# Shaping a nanobody against archaeal elongation factor 1-beta

The target, elongation factor 1-beta from Archaea: MGEVGVRYKIMCDPDSDVSADNIAASINDMTSEVGVVHTVETKPLAFGLMFVEAFCVIEEGDGTVDAFEDAIRAIDGVGEIQVIEIGRLM

The starting binder, a 119-residue nanobody: EVQLVESGGGLVQPGGSLRLSCAASGFTVSTSLMSWVRQAPGKGLEWIGRIISSGNKRYNPSLKSLVTISRDNSKNTLYLQMNSLRAEDTATYYCARYDPYGPPFLEIWGQGTTVTVSS

The site lies mostly on the target's beta strands. It offers hydrophobic side chains (V36, F55, V57), a histidine (H38) and charged groups (E3, R7, E59, E85), with L89 and M90 in a loop at the chain's end. The nanobody meets it with its binding loops, CDR1, CDR2 and CDR3, and part of its framework.

Numbering is sequential along each chain and follows no antibody scheme. Each design makes one binder mutation in the current lead, the best design so far. All structures and binding outcomes here are computed estimates, and none has been measured.

## 1. What does S32R do in CDR1?

Prediction: The design ranks worse than the starting nanobody, which remains the current lead. Binder S32 only grazes target H38, and with arginine the complex cannot be placed reliably. A long, charged side chain may fit poorly here, but no contacts confirm that.

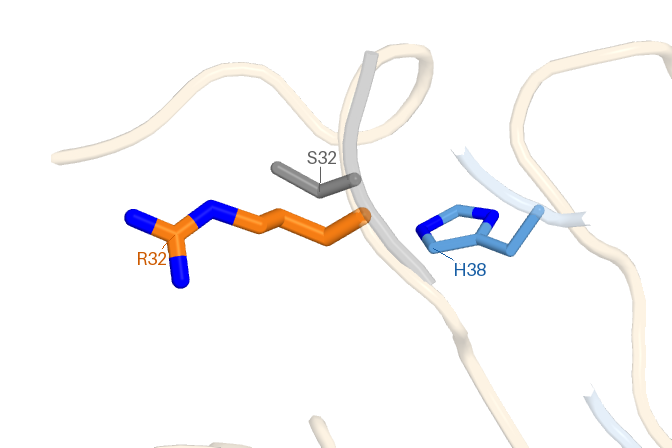
S32R, with the old side chain in gray, the new one in orange and target H38 in blue. Dashes in these pictures mark polar contacts in a single prediction; the text goes by what most predictions agree on, which may be fewer bonds.

## 2. How does N56Y fare in CDR2?

Prediction: Binding affinity is expected to fall, so asparagine stays. Binder N56 sits at the margin of the interface, brushing target V36. An aromatic ring could in principle cover a valine, but the variant yields no dependable structure, leaving the cause open.

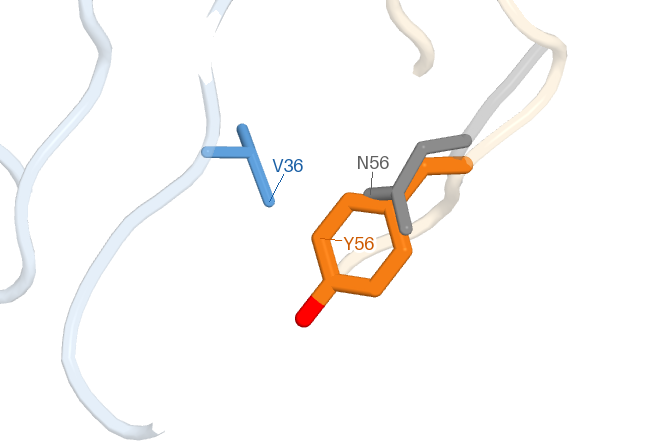
N56Y beside target V36.

## 3. What follows when R58Y trades a charge for a ring?

Prediction: This design ranks worse and is set aside. In CDR2, R58 lies against target E3 and E59 and forms a salt bridge with E3. Tyrosine cannot supply that positive charge, a likely reason for the decline, although the variant's placement is uncertain.

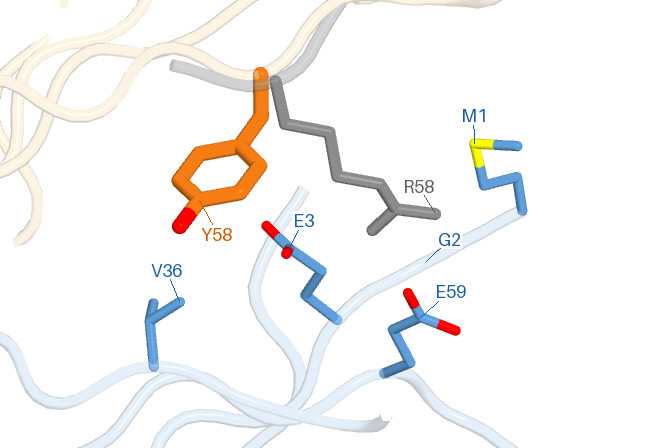
R58Y laid onto the earlier design's pose, with target M1, G2, E3, V36 and E59.

## 4. Does S53N, one polar residue for another, matter?

Prediction: Modelled affinity rises, and this design becomes the current lead. In CDR2, S53 hydrogen-bonds with both the backbone and the side chain of target H38. Asparagine preserves that network and also rests against the histidine. The closer fit plausibly outweighs the contacts lost between binder V37 and target M90, and between binder F105 and target L89.

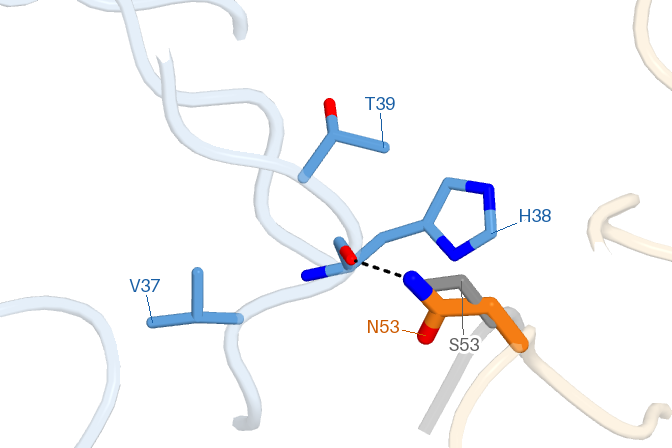
S53N with target V37, H38 and T39.

## 5. What happens when Y98F removes a hydroxyl?

Prediction: The variant ranks worse than the current lead, so tyrosine stays. Either ring at this CDR3 position contacts target F55 and L89. Elsewhere, binder W47 reaches target M1 while binder F105 leaves target G5. These small shifts do not clearly explain the result.

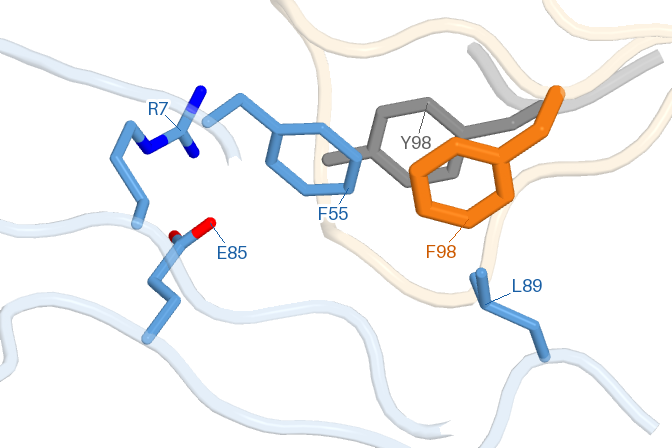
Y98F among target R7, F55, E85 and L89.

## 6. How does CDR2 respond to N56P?

Prediction: Computed affinity falls, and the mutation is dropped. Proline, like asparagine, hardly meets target V36. Binder P61 gains contact with target M1, but binder N53 loses its backbone hydrogen bond to target H38. Since tyrosine also ranks worse, N56 may help the loop hold its shape.

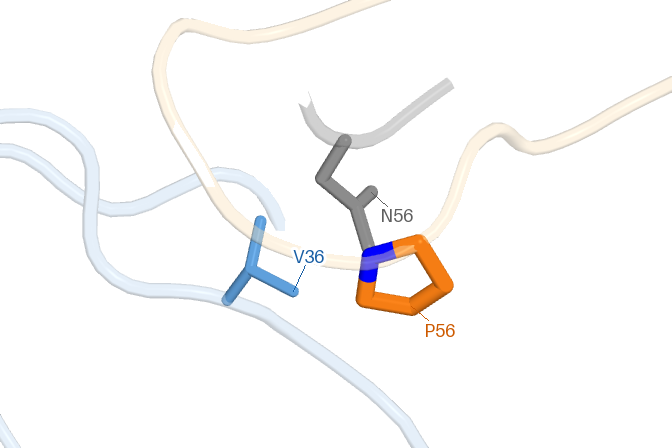
N56P beside target V36.

## 7. What does the added methyl group of S32T bring?

Prediction: It brings a worse ranking, and serine is retained. The light touch of binder S32 on target H38 gives way to a complex with no trustworthy arrangement. Both threonine and arginine are larger than serine, so space in this part of CDR1 may be limited.

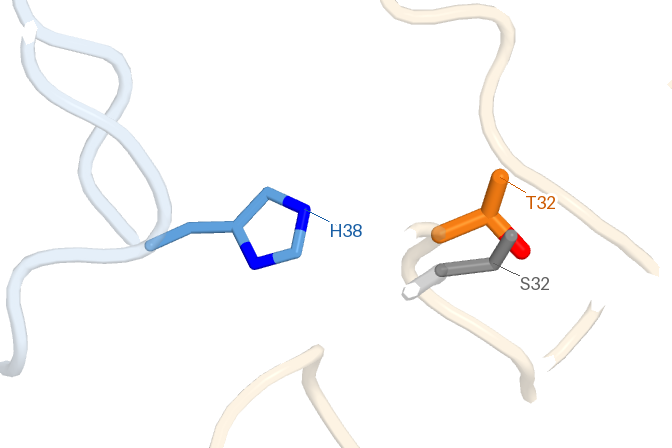
S32T near target H38.

## 8. What if I52N makes a CDR2 position polar?

Prediction: Expected affinity falls sharply, and the current lead stands. Binder I52 nestles against target V36 and H38, whereas the asparagine variant cannot be positioned with confidence. An amide is probably a poor substitute for hydrocarbon against a valine and a histidine ring.

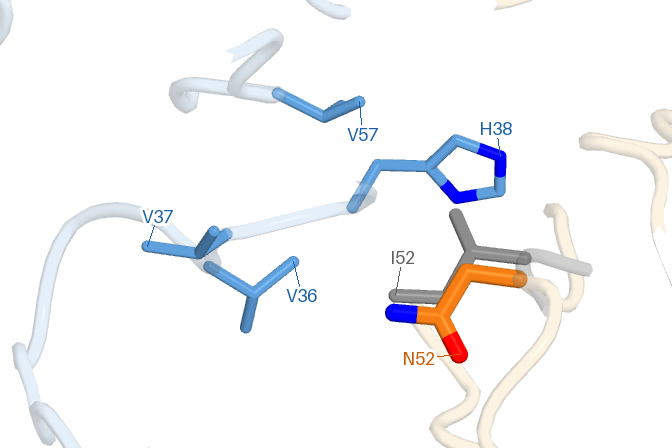
I52N with target V36, V37, H38 and V57.

## 9. Where does P100V take CDR3?

Prediction: The design ranks far better and becomes the current lead, carrying S53N with it. Binder P100 makes a backbone hydrogen bond to target R7. Valine keeps that bond and adds packing against target H38 and F55, suggesting that its compact branch suits the space by those rings.

Binder L33, V37 and W47 also gain contacts with target V57, M90 and E3, respectively, while binder F105 leaves target I86. The benefit may therefore extend across the interface.

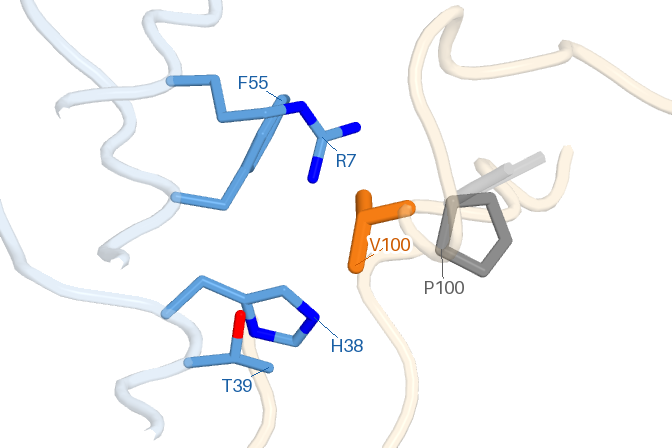
P100V with target R7, H38, T39 and F55.

## 10. What comes of enlarging a side chain with S35Y?

Prediction: Modelled affinity falls steeply, so serine stays. At the end of CDR1, S35 scarcely reaches target M90. Tyrosine presses against target L89 and M90, but binder W47 loses target E3 and binder P103 loses target R7. The ring may gain its local contacts by pushing other parts of the interface apart.

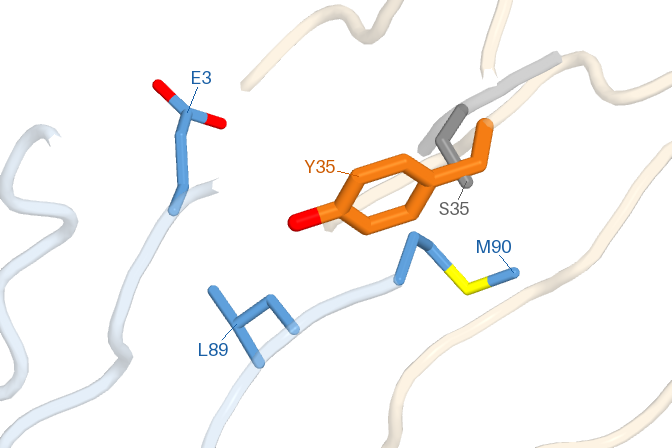
S35Y with target E3, L89 and M90.

## 11. Does the more hydrophobic T31I make a difference?

Prediction: The design ranks worse and is not kept. Threonine and isoleucine at this CDR1 position both merely skim target H38. Nothing else shifts, so the contacts offer no explanation.

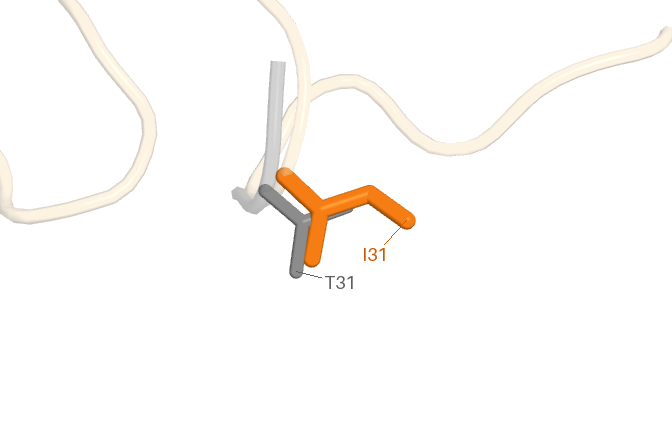
T31I, with no target residue close enough to be drawn.

## 12. And what of the more polar L106T?

Prediction: Computed affinity rises, and L106T joins S53N and P100V in the current lead. Neither residue at this CDR3 position makes lasting contact with the target. An effect on loop shape or solvent exposure is conceivable, but the interface does not reveal the reason.

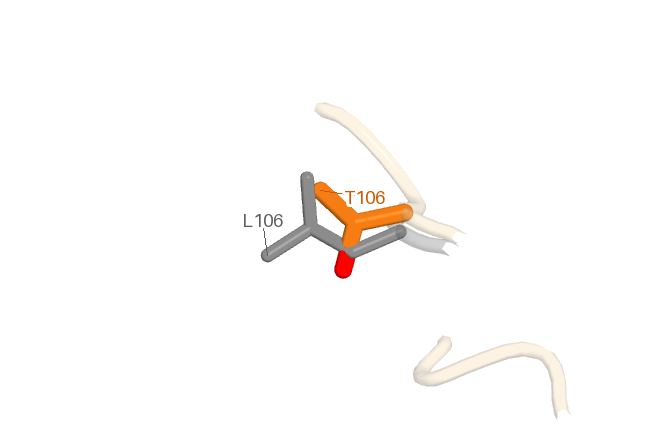
L106T, with no target residue within drawing range.

## 13. How does F105D, an acid for an aromatic ring, compare?

Prediction: It ranks far worse, and phenylalanine remains. From CDR3, F105 spreads over target G5, F55, E85, G87 and L89, and its backbone hydrogen-bonds to E85. Aspartate replaces all this with a hydrogen bond to the backbone of target R88. Glycines leave room on a strand's surface, which a broad ring probably fills far better than a short acid.

Binder P104 gains packing on target E85, but binder L33 loses target H38 and V57, and binder Y98 loses a hydrogen bond to the backbone of target M90.

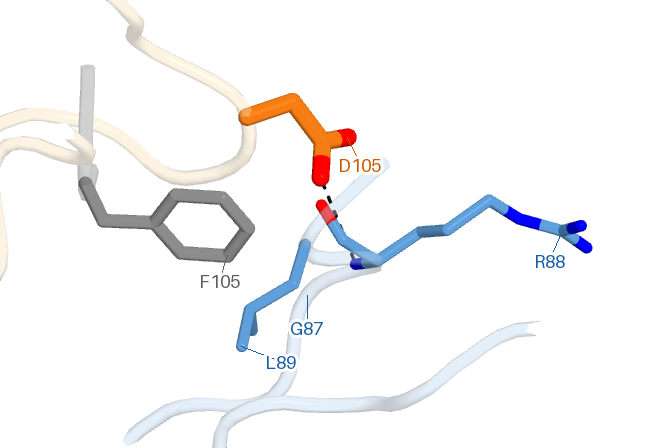
F105D, with the old binder laid onto the new pose beside target G87, R88 and L89.

## 14. What does one more carbon do in V100I?

Prediction: Expected affinity falls a long way, so valine is kept. Isoleucine retains valine's backbone bond to target R7 and its packing on H38 and F55, and also reaches target T39. However, binder P103 loses target R7, while binder F105 gains target I86 but loses its backbone bond to E85. The extra bulk may displace the rest of CDR3.

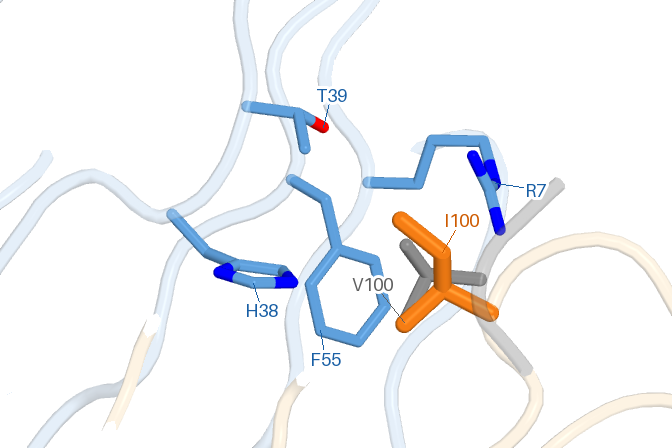
V100I with target R7, H38, T39 and F55.

## 15. What happens when I52L moves a branch point?

Prediction: The design ranks far worse, leaving the current lead in place. Leucine contacts target V36 and H38 just as isoleucine does. Nearby, though, binder R50 stops packing against target E3, and binder R58 loses a salt bridge with target E59. Isoleucine's particular shape may help position these CDR2 arginines.

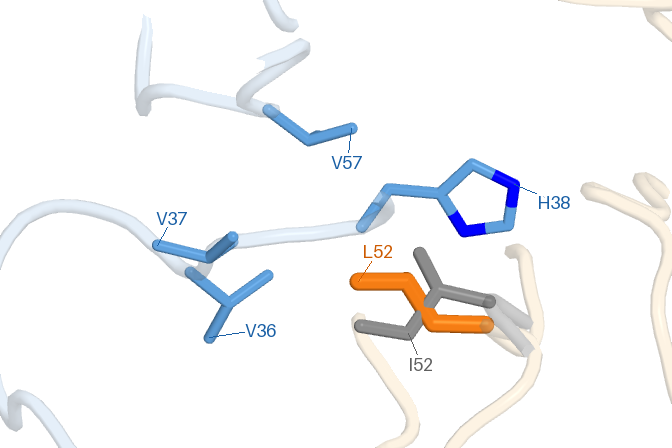
I52L with target V36, V37, H38 and V57.

## 16. How does I52N behave with P100V and L106T present?

Prediction: Modelled affinity again falls sharply, and isoleucine stays. This time the complex can be interpreted: where isoleucine sits snugly against target V36 and H38, asparagine only brushes those residues and target V37. Together with the leucine result, this suggests a need for both hydrophobicity and a specific shape.

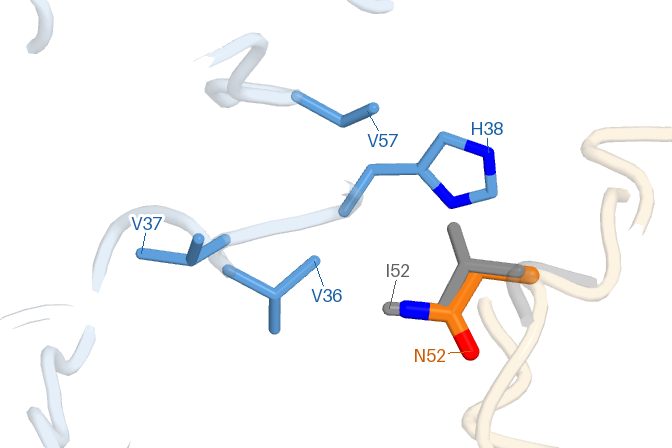
I52N near target V36, V37, H38 and V57.

## 17. What does N53K do with its positive charge?

Prediction: Lysine ranks worse, so asparagine is retained. The binder's backbone bond from this position to target H38 survives, but asparagine's other hydrogen bonds and packing disappear. Binder L33 gains a backbone bond to H38, while binder W47 loses target E3 and binder R58 loses its bridge to target E59. Lysine seems unable to reproduce the short-range bonding of serine or asparagine.

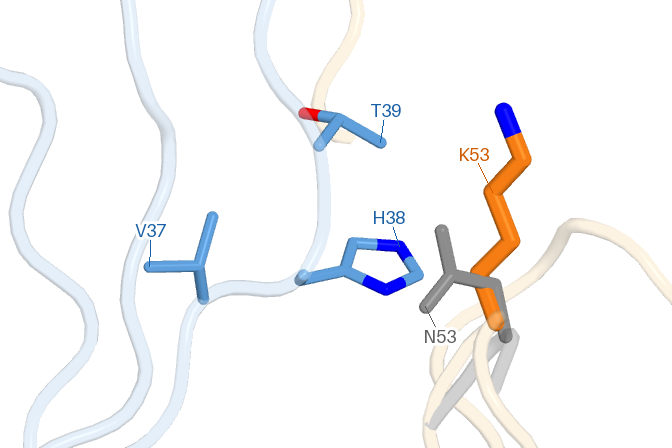
N53K with target V37, H38 and T39.

## 18. How does CDR3 take to P104L?

Prediction: Computed affinity falls greatly, and proline stays. Binder P104 makes only glancing contact with target E85, to which leucine forms a backbone hydrogen bond. Binder Y101 gains target T39, but binder P103 loses target R7 and binder F105 exchanges target L89 for I86. Proline's rigidity may be what keeps these neighbours seated.

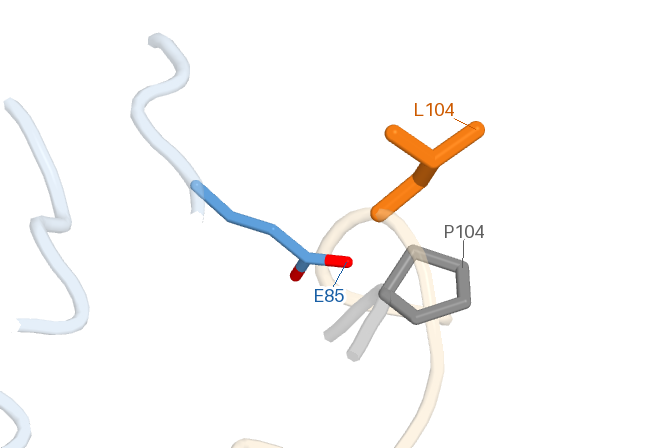
P104L beside target E85.

## The resulting nanobody

Design 12 is the best overall. It carries S53N, P100V and L106T, ranks far better than the start and has a confidently predicted interface.

Its sequence: EVQLVESGGGLVQPGGSLRLSCAASGFTVSTSLMSWVRQAPGKGLEWIGRIINSGNKRYNPSLKSLVTISRDNSKNTLYLQMNSLRAEDTATYYCARYDVYGPPFTEIWGQGTTVTVSS

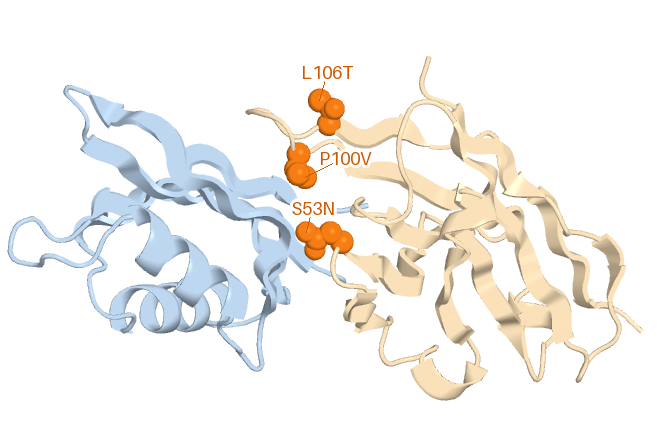
The final complex, with the target in pale blue, the binder in pale orange and the side chains from S53N, P100V and L106T as orange spheres.

## What does this target want from a binder?

The predictions favor a close fit around target H38: a short amide at binder position 53 for hydrogen bonding, with binder L33, I52 and V100 supplying hydrophobic packing. Shape appears crucial, since even leucine at 52 or isoleucine at 100 ranks far worse.

They also favor an aromatic ring at binder position 105 over target G5, F55 and G87, and tyrosine at 98, which hydrogen-bonds to the backbone of target M90 in the final model. Binder framework residues V37 and W47 cover that methionine. Binder R50 pairs with target E3, and binder R58 with both E3 and E59, suggesting that this acidic patch suits positive charge.

At the binder's margins, the predictions favor keeping T31, S32, S35, N56 and P104, and using threonine at 106. They argue against extra bulk at 32 and 35, and against polar replacements for I52 or F105. A new local contact is no guarantee of higher predicted affinity, especially when established contacts elsewhere are lost.